# Recognition of a PqqD family protein by an antibody Fv

The target is a bacterial protein of the PqqD family.

Target sequence: MTPTLNHRPVRATTVTTSMVGEEAVLLQPDHGQIKVLNDVGARVWQLADGTRTVRSIVAEICLEYEVEQERAEADTLAFIADLEAKSLLMLEPSAHPGEAASGDP

Starting Fv sequences: VH: QVQLVQSGAEVKKPGASVKVSCKASGYNVGSSHVNWVRQAPGQGLEWMGLIFSNFDIINYAQKLQGRVTMTTDTSTSTAYMELRSLRSDDTAVYYCARFSPRRPKAYWGQGTLVTVSS VL: DIQMTQSPSSLSASVGDRVTITCKASQNIYNFLGWYQQKPGKAPKRLIYSASKLLSGVPSRFSGSGSGTEFTLTISNLQPEDFATYYCQQTYTRTWTFGQGTKLEIK

The predicted pose of the binder on its target:
């Protein structure tokens, strides 16, 4: 499935996450998968809790890391596509039309 | 290569407005956030707000709600901070800045002194 | 807005001393905490990001620690050039707030 900025990525409930420093180790016992995520990937993974669109995740990454918007969008979409293809996360459509990155309390 | 260059010093009377500019080079101002931070003489740093215009994100410090407006002009790669209804305690050096919470780089403009005197 | 409270407001120390500055957040900010040094007439200089990570070129006598709501900046083997005001800054919410500052005076 090709992710879009309006999809809401949500971590698969069968994946166990262990943090090693700011990196993450993902274990999916049913598929025998182990995947290591660098600091940015681990952060995207943490934000993929079903409450944020990909656009909102990209906005957080651009605020937290020194990354240009177009690069962050492309890399985040590609990363999410890879995780979805490996059944590590699922893509849900946005529940609200036109939902944008959230930064307001 | 990233550089933030601010407009020059200003002297204002109470009740006036001031608009400080911050030209970003080395990137387009809309593709990253811009913070505004001020410092009154002999005082600490006060965060005023941030804008990340490509994501339509604008957040102001609660104390300044209603008096401050932050905008960008992506065609000139320039950020603006306007502070209205000036008071003498708004006398400060105003900085634009870009901080990355998760990476080491931080960029500051040279500062703009705004003096509000009656 | 998240309140950041630094202590002490000022302190005096001698060259060679070890000093500690603390910063307390009004809520959990995880490790979204930076430390800045400012000398008179200059823009602030970033020392530490993510609570404990030193910027390149910052002397190793500077260190940061803490997570959650309590953080420390430690300067070991204090040098004359370390006379400055130090600020913490939280970046967890999009209302990035500074502590009130700590003025370090060298005896």
């Amino acid at each position: 499935m090709t992710p879009t900025l309006n999809h809401r990525p949500v971590r698969a409930t069968t994946v166990t996450t262990s943090m090693v420093g700011e990196e993450a180790v993902l274990l999916q016992p049913d598929h025998g998968q182990i995947k290591v995520l660098n600091d940015v990937g681990a952060r995207v993974w943490q934000l993929a809790d079903g409450t944020r669109t990909v656009r909102s995740i990209v906005a957080e990454i651009c605020l937290e890391y020194e990354v240009e918007q177009e690069r962050a969008e492309a890399d985040t979409l590609a990363f999410i596509a890879d995780l979805e293809a490996k059944s590590l996360l699922m893509l849900e459509p946005s529940a609200h039309p036109g939902e944008a990155a959230s930064g307001d309390p | 290569q990233v550089q933030l260059v601010q407009s020059g010093a200003e002297v204002k009377k109470p009740g006036a407005s001031v608009k400080v500019s911050c030209k970003a080079s080395g990137y387009n101002v809309g593709s990253s956030h811009v913070n505004w931070v001020r410092q009154a003489p002999g005082q600490g740093l006060e965060w005023m707000g941030l804008i990340f215009s490509n994501f339509d994100i604008i957040n102001y410090a609660q104390k300044l709600q209603g008096r401050v407006t932050m905008t960008t002009d992506t065609s000139t790669s320039t950020a603006y901070m306007e502070l209205r209804s000036l008071r003498s305690d708004d006398t400060a050096v105003y900085y634009c800045a870009r901080f990355s919470p998760r990476r080491p780089k931080a960029y500051w403009g040279q500062g703009t002194l705004v003096t509000v005197s009656s | 807005d998240i309140q950041m409270t630094q202590s002490p407001s000022s302190l005096s120390a001698s060259v060679g001393d070890r000093v500690t500055i603390t910063c307390k957040a009004s809520q959990n900010i995880y490790n979204f905490l930076g430390w800045y040094q400012q000398k008179p007439g200059k823009a602030p200089k970033r020392l530490i990001y993510s609570a404990s990570k030193l910027l390149s070129g910052v002397p190793s006598r500077f260190s940061g620690s803490g997570s959650g709501t309590e953080f420390t900046l430690t300067i070991s083997n204090l040098q004359p050039e370390d006379f400055a005001t130090y600020y913490c800054q939280q970046t967890y919410t999009r209302t990035w707030t500074f502590g009130q500052g700590t003025k370090l005076e060298i005896k």

The site centres on a target helix and the loop that follows it. Val58, Ala59, Cys62 and Leu63 offer a nonpolar patch, while Glu60, Glu64, Glu66 and Glu68, together with Glu22 and Asp39, make the surroundings acidic. The starting Fv covers the patch with heavy Phe52 and Phe55 and meets several of the acids with arginine or lysine.

All structures and binding outcomes here are computed, not measured. Numbering is sequential along each chain. Antibody residues are marked heavy or light, and each mutant is compared with the parent, the best design so far.

## 1. Heavy Phe52Glu and heavy Ser100Glu

Following these replacements, predicted binding is greatly reduced. In the parent, heavy Phe52 in CDR-H2 rests on target Cys62 and Leu63, and heavy Ser100 in CDR-H3 hydrogen-bonds to the backbone of target Glu64 and Glu66. The mutant cannot be placed reliably on the target. Lost nonpolar contact and repulsion between acids are both plausible causes, and the parent is retained.

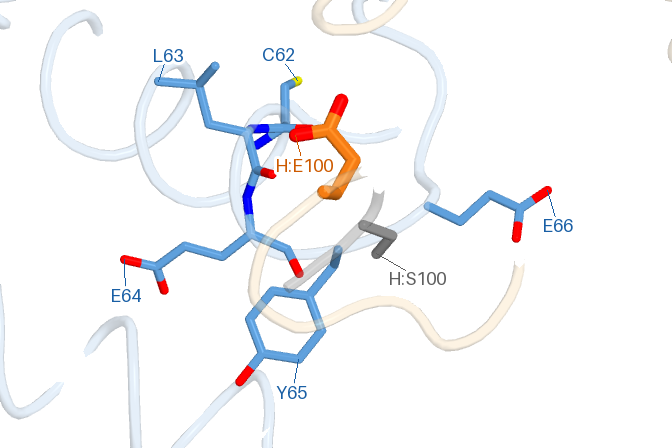
Heavy Ser100Glu, laid onto the parent's pose beside target residues Cys62 to Glu66, with the old side chain gray, the new one orange and the target blue. Each close-up shows one of several predicted models, with close polar atoms joined by dashes; the discussion ignores those that don't recur across predictions.

## 2. Heavy Lys105Tyr

The affinity prediction for heavy Lys105Tyr comes back lower. The CDR-H3 lysine lies against target Glu66, which the tyrosine only grazes. Heavy Ser31 and Arg98 also lose their bonds to target Glu68, although light Tyr92 gains contact with target Arg43. A flexible cation probably suits this acidic loop better than a ring, and the lysine stays.

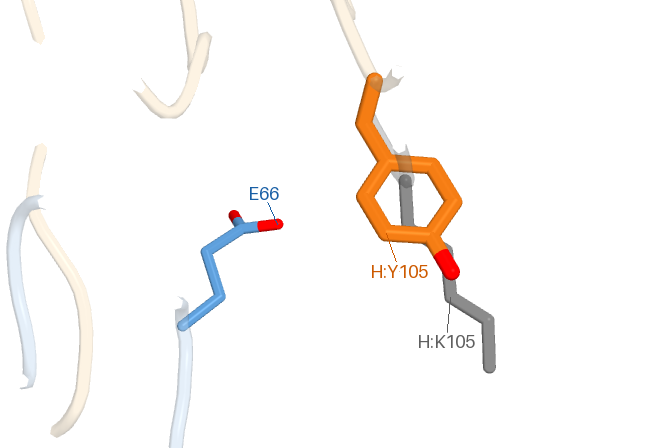
Heavy Lys105Tyr beside target Glu66.

## 3. Heavy Phe55Ile

Benchmarked against the parent, heavy Phe55Ile ranks about equally for predicted binding. The CDR-H2 phenylalanine spans target Arg55, Val58, Ala59, Cys62 and Gln69, whereas isoleucine reaches only Cys62 and Gln69. Hydrogen bonds to target Glu68 and Gln69 disappear, but new ones from heavy Ser32 and His33 to target Glu66 may compensate. The replacement is not adopted.

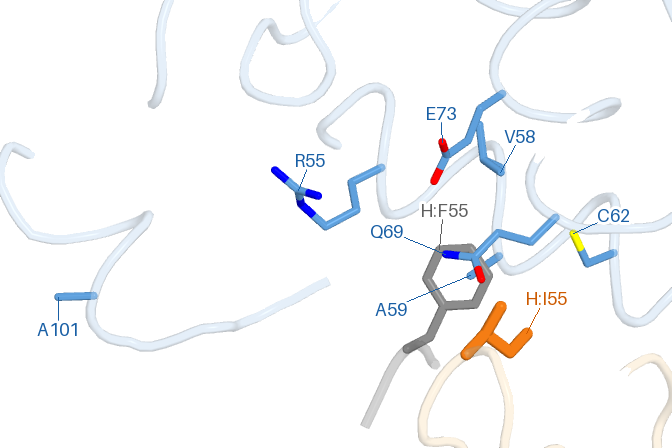
Heavy Phe55Ile with target residues including Arg55, Val58, Ala59, Cys62 and Gln69.

## 4. Heavy Ser100Phe

On evaluation, heavy Ser100Phe helps predicted binding. The serine's hydrogen bonds to the target backbone give way to a ring lying across target Glu64, Tyr65 and Glu66. Light Ser50 gains a hydrogen bond to target Glu22, while heavy Ser31 and Arg98 release target Glu68.

Even an acidic loop has nonpolar surface, in its glutamate methylenes and here a tyrosine. Covering that surface appears to be worth more than the polar bonds given up. This mutant becomes the parent.

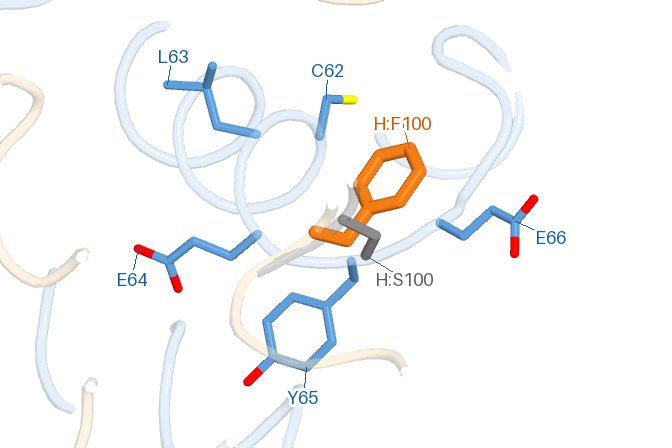
Heavy Ser100Phe beside target residues Cys62 to Glu66.

## 5. Heavy Phe100Tyr

Under heavy Phe100Tyr, modelled affinity holds steady. Both rings cover target Glu64, Tyr65 and Glu66, and the added hydroxyl finds no hydrogen-bond partner on the target. Heavy Arg102 comes near the like charge of target Arg43 without evident net cost. The ring seems to be the useful feature, and phenylalanine is kept.

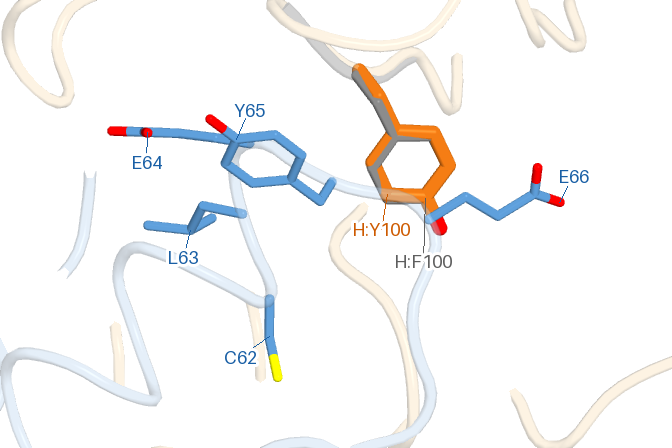
Heavy Phe100Tyr beside target residues Cys62 to Glu66.

## 6. Heavy Phe100Met and light Ser50Pro

Following this pair of replacements, computed binding falls sharply. The pose shifts, and methionine meets target Leu63 instead of the loop from Glu64 to Glu66. In CDR-L2, proline cannot reproduce the serine's hydrogen bond to target Glu22 and merely brushes target Arg43. Heavy Arg102 also loses its backbone hydrogen bond with target Glu64. Either replacement could drive the rearrangement, and neither is kept.

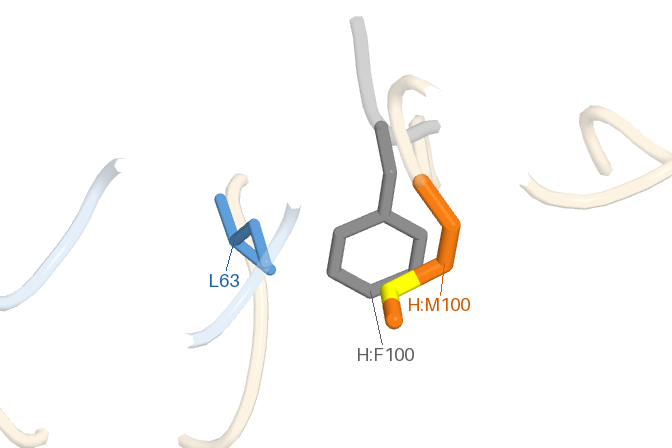
Heavy Phe100Met near target Leu63, with the parent laid onto the new pose.

## 7. Heavy Phe55Tyr and heavy Ile57Pro

For this CDR-H2 double mutant, the affinity prediction is down. Tyrosine retains only target Ala59 from the broad footprint of heavy Phe55. Heavy Ile57 skims target Ala59 and Leu63, while proline makes no lasting contact. Heavy Lys105 also leaves target Glu66. The hydroxyl may fit the nonpolar patch poorly, or proline may distort the loop. The parent stands.

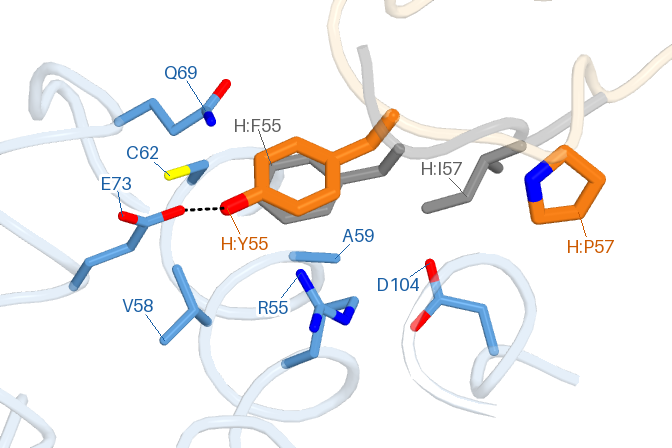
Heavy Phe55Tyr and Ile57Pro with target residues including Arg55, Val58, Ala59, Cys62 and Gln69.

## 8. Heavy Ile57Asn

Set against the parent, heavy Ile57Asn ranks about the same for modelled binding. Asparagine gives up the isoleucine's marginal contact with target Ala59 and Leu63. Light Arg94 loses target Glu60 and Leu63, while heavy Leu50 picks up the latter. Heavy position 57 appears peripheral, and isoleucine remains.

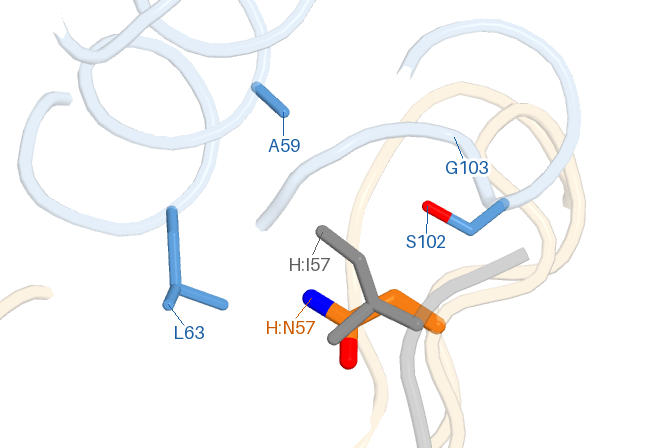
Heavy Ile57Asn with target Ala59, Leu63, Ser102 and Gly103.

## 9. Heavy His33Ser and light Tyr92Arg

Evaluated together, these replacements neither help nor hurt predicted binding. Heavy His33 in CDR-H1 sits against target Leu63, which the shorter serine scarcely reaches. Light Tyr92 in CDR-L3 has no stable contact, and arginine there puts a positive charge near target Arg43. Both changes look unfavorable, so the contacts do not explain the tolerance. Neither is carried forward.

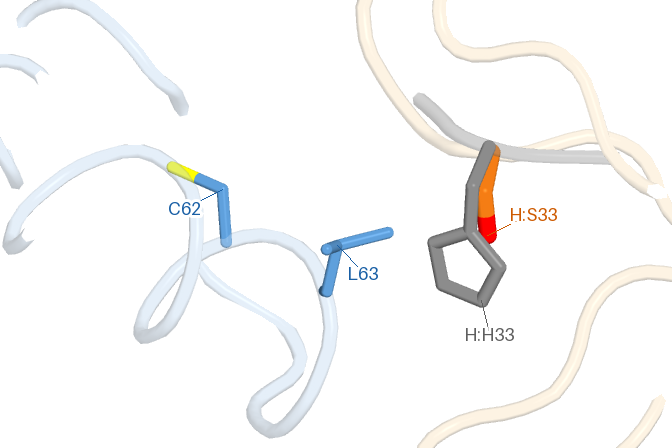
Heavy His33Ser beside target Cys62 and Leu63.

## 10. Heavy Tyr107Thr and light Phe32Trp

Under these replacements, predicted affinity goes up. Heavy Tyr107 in CDR-H3 by now only grazes target Glu66, and threonine has no persistent contact. In CDR-L1, tryptophan lies on target Arg43 and Glu64, as phenylalanine does. Light Arg94 gains a salt bridge to target Asp104.

The larger indole may offer a better face to the target arginine, but neither replacement is tested alone, so the gain belongs to the pair. Both pass into the new parent.

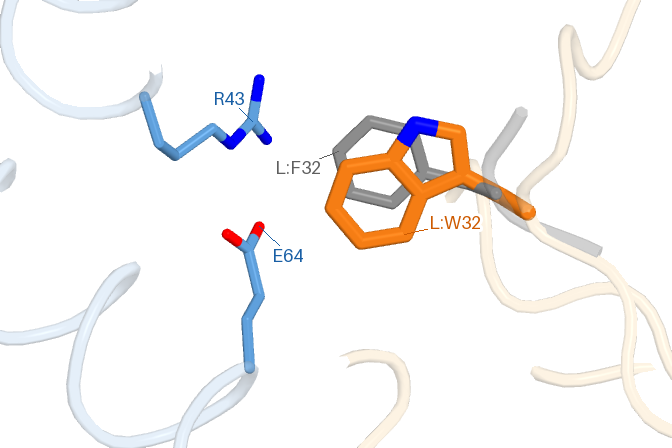
Light Phe32Trp beside target Arg43 and Glu64.

## 11. Heavy Lys105Pro

Following heavy Lys105Pro, expected binding is much weaker. Proline loses the lysine's contact with target Glu66, and heavy Arg103 withdraws from the same residue. Heavy Arg98 gains a salt bridge to that glutamate, while light Arg94 loses its bridge to target Asp104. Like tyrosine earlier, proline removes a positive charge, and its constrained backbone may additionally disturb CDR-H3. Lysine is retained.

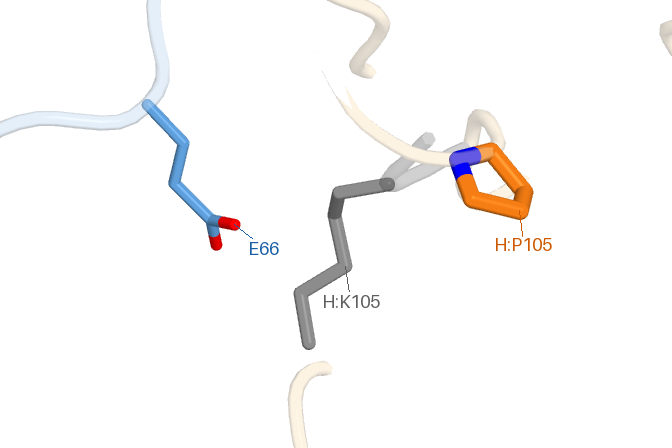
Heavy Lys105Pro beside target Glu66.

## 12. Heavy Asn28Thr and heavy Pro104Asp

The computed affinity of this mutant registers a drop. Neither heavy position 28 in CDR-H1 nor heavy position 104 in CDR-H3 holds a contact with the target, before or after. Heavy Leu50 gains target Leu63, and light Arg94 loses its salt bridge to target Asp104. The effect is presumably indirect, and the parent is unchanged.

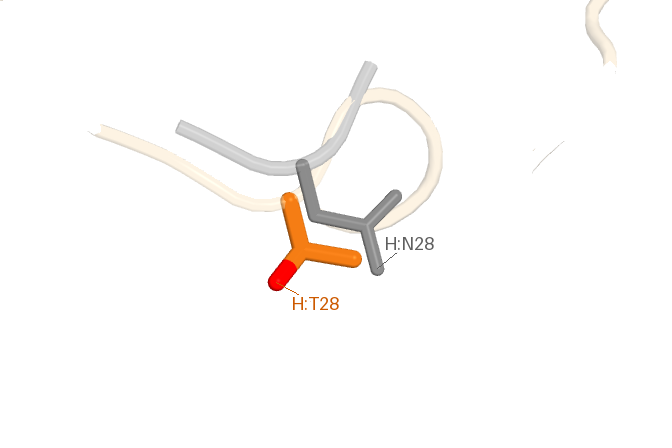
Heavy Asn28Thr, with no target residue close enough to draw.

## 13. Heavy His33Asn and heavy Pro104Asp

Compared with the parent, this mutant ranks lower for predicted binding. Asparagine keeps little of the histidine's contact with target Leu63, although heavy Phe55 gains contact with target Cys62. The aspartate again has no target partner. Its presence in both this mutant and the previous one suggests a shared cause. Neither replacement is adopted.

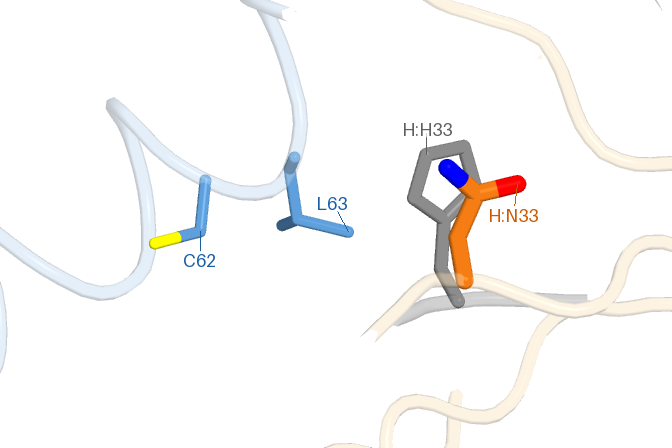
Heavy His33Asn beside target Cys62 and Leu63.

## 14. Light Tyr30Asn

Evaluation of light Tyr30Asn shows neither benefit nor harm to modelled binding. Neither side chain at this CDR-L1 position engages the target steadily. The salt bridge from light Arg94 to target Asp104 disappears, which suggests that it contributes little by itself. Tyrosine stays.

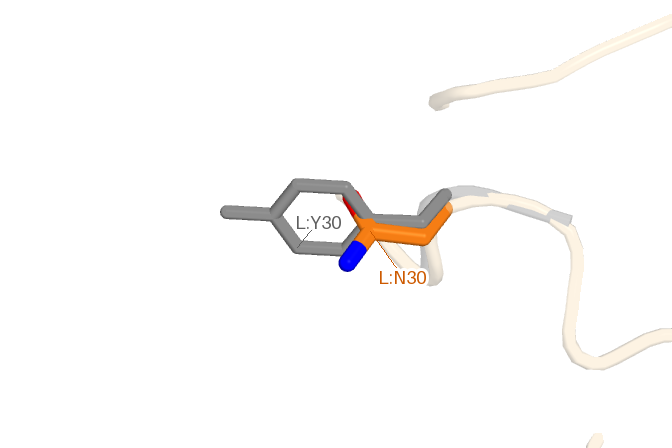
Light Tyr30Asn, with no target residue within drawing range.

## 15. Heavy Pro101Tyr

Under heavy Pro101Tyr, predicted affinity goes down steeply. The CDR-H3 proline rests on target Glu64. Tyrosine keeps that contact and adds both packing and a backbone hydrogen bond with target Leu63. However, heavy Arg102 and light Ser50 lose their bonds to target Glu22, and heavy Arg103 leaves target Glu66. Proline probably holds the loop in a shape that serves its neighbors, which local gains cannot replace. It is retained.

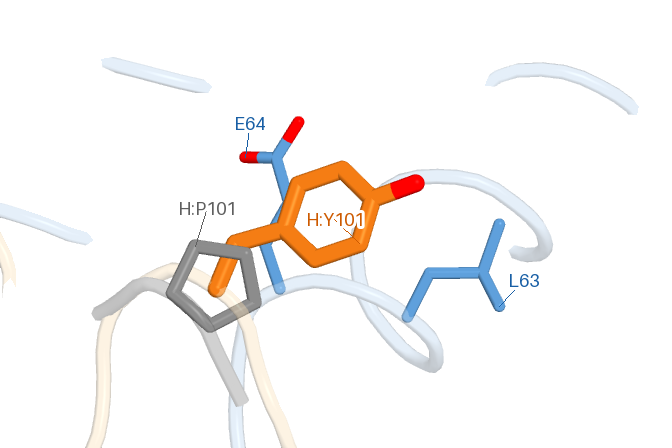
Heavy Pro101Tyr beside target Leu63 and Glu64.

## 16. Heavy Pro104Asp

Following heavy Pro104Asp alone, computed binding is reduced. This replacement could therefore account for the losses in mutants 12 and 13. The contacts offer no explanation, since neither residue has a stable hold on the target. Aspartate may loosen CDR-H3 or weaken its attraction to the acidic site, and the parent keeps its proline.

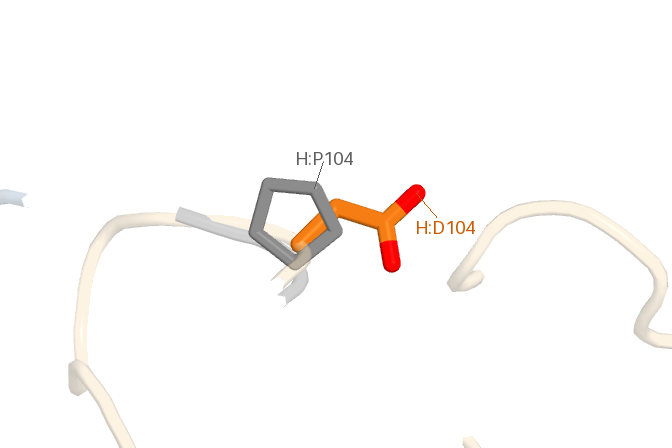
Heavy Pro104Asp, with no target residue near enough to show.

## The resulting design and what the target favors

The best design is mutant 10, which carries heavy Ser100Phe, heavy Tyr107Thr and light Phe32Trp. Its predicted binding is far better than that of the starting Fv, and its interface is modelled with confidence.

Final Fv sequences: VH: QVQLVQSGAEVKKPGASVKVSCKASGYNVGSSHVNWVRQAPGQGLEWMGLIFSNFDIINYAQKLQGRVTMTTDTSTSTAYMELRSLRSDDTAVYYCARFFPRRPKATWGQGTLVTVSS VL: DIQMTQSPSSLSASVGDRVTITCKASQNIYNWLGWYQQKPGKAPKRLIYSASKLLSGVPSRFSGSGSGTEFTLTISNLQPEDFATYYCQQTYTRTWTFGQGTKLEIK

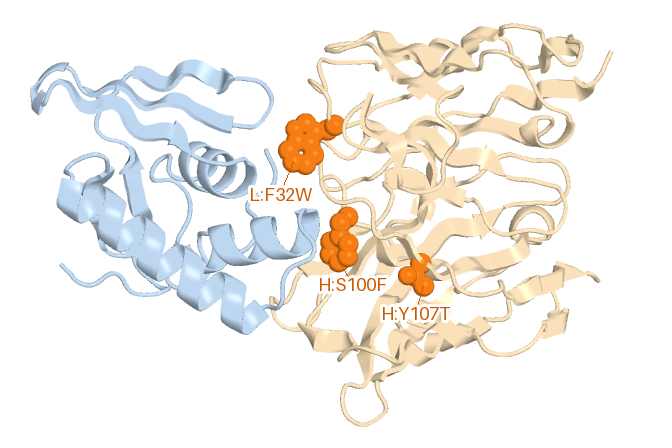
The final complex, with the target pale blue, the Fv pale orange and the side chains that differ from the start as orange spheres.

The predictions favor aromatic surfaces surrounded by positive charge. Heavy position 100 does best with phenylalanine or tyrosine across target Glu64 to Glu66. Heavy Phe52 and Phe55 cover the nonpolar helix face, with isoleucine tolerated at heavy 55. Light Trp32, against target Arg43 and Glu64, is favored in combination with heavy Thr107. Around these rings, heavy Arg102 and light Lys53 pair with target Glu22, heavy Arg103 pairs with target Asp39, and heavy Lys105 lies against target Glu66.

The predictions disfavor the tested acidic replacements in CDR-H3, loss of heavy Lys105, and replacement of heavy Pro101 or Pro104. Every mutant with a new proline also fares worse, though only heavy Lys105Pro isolates that change. Heavy 33 and 57 and light 30 and 92 allow some variation, whereas the shape and positive charge of CDR-H3 appear best preserved.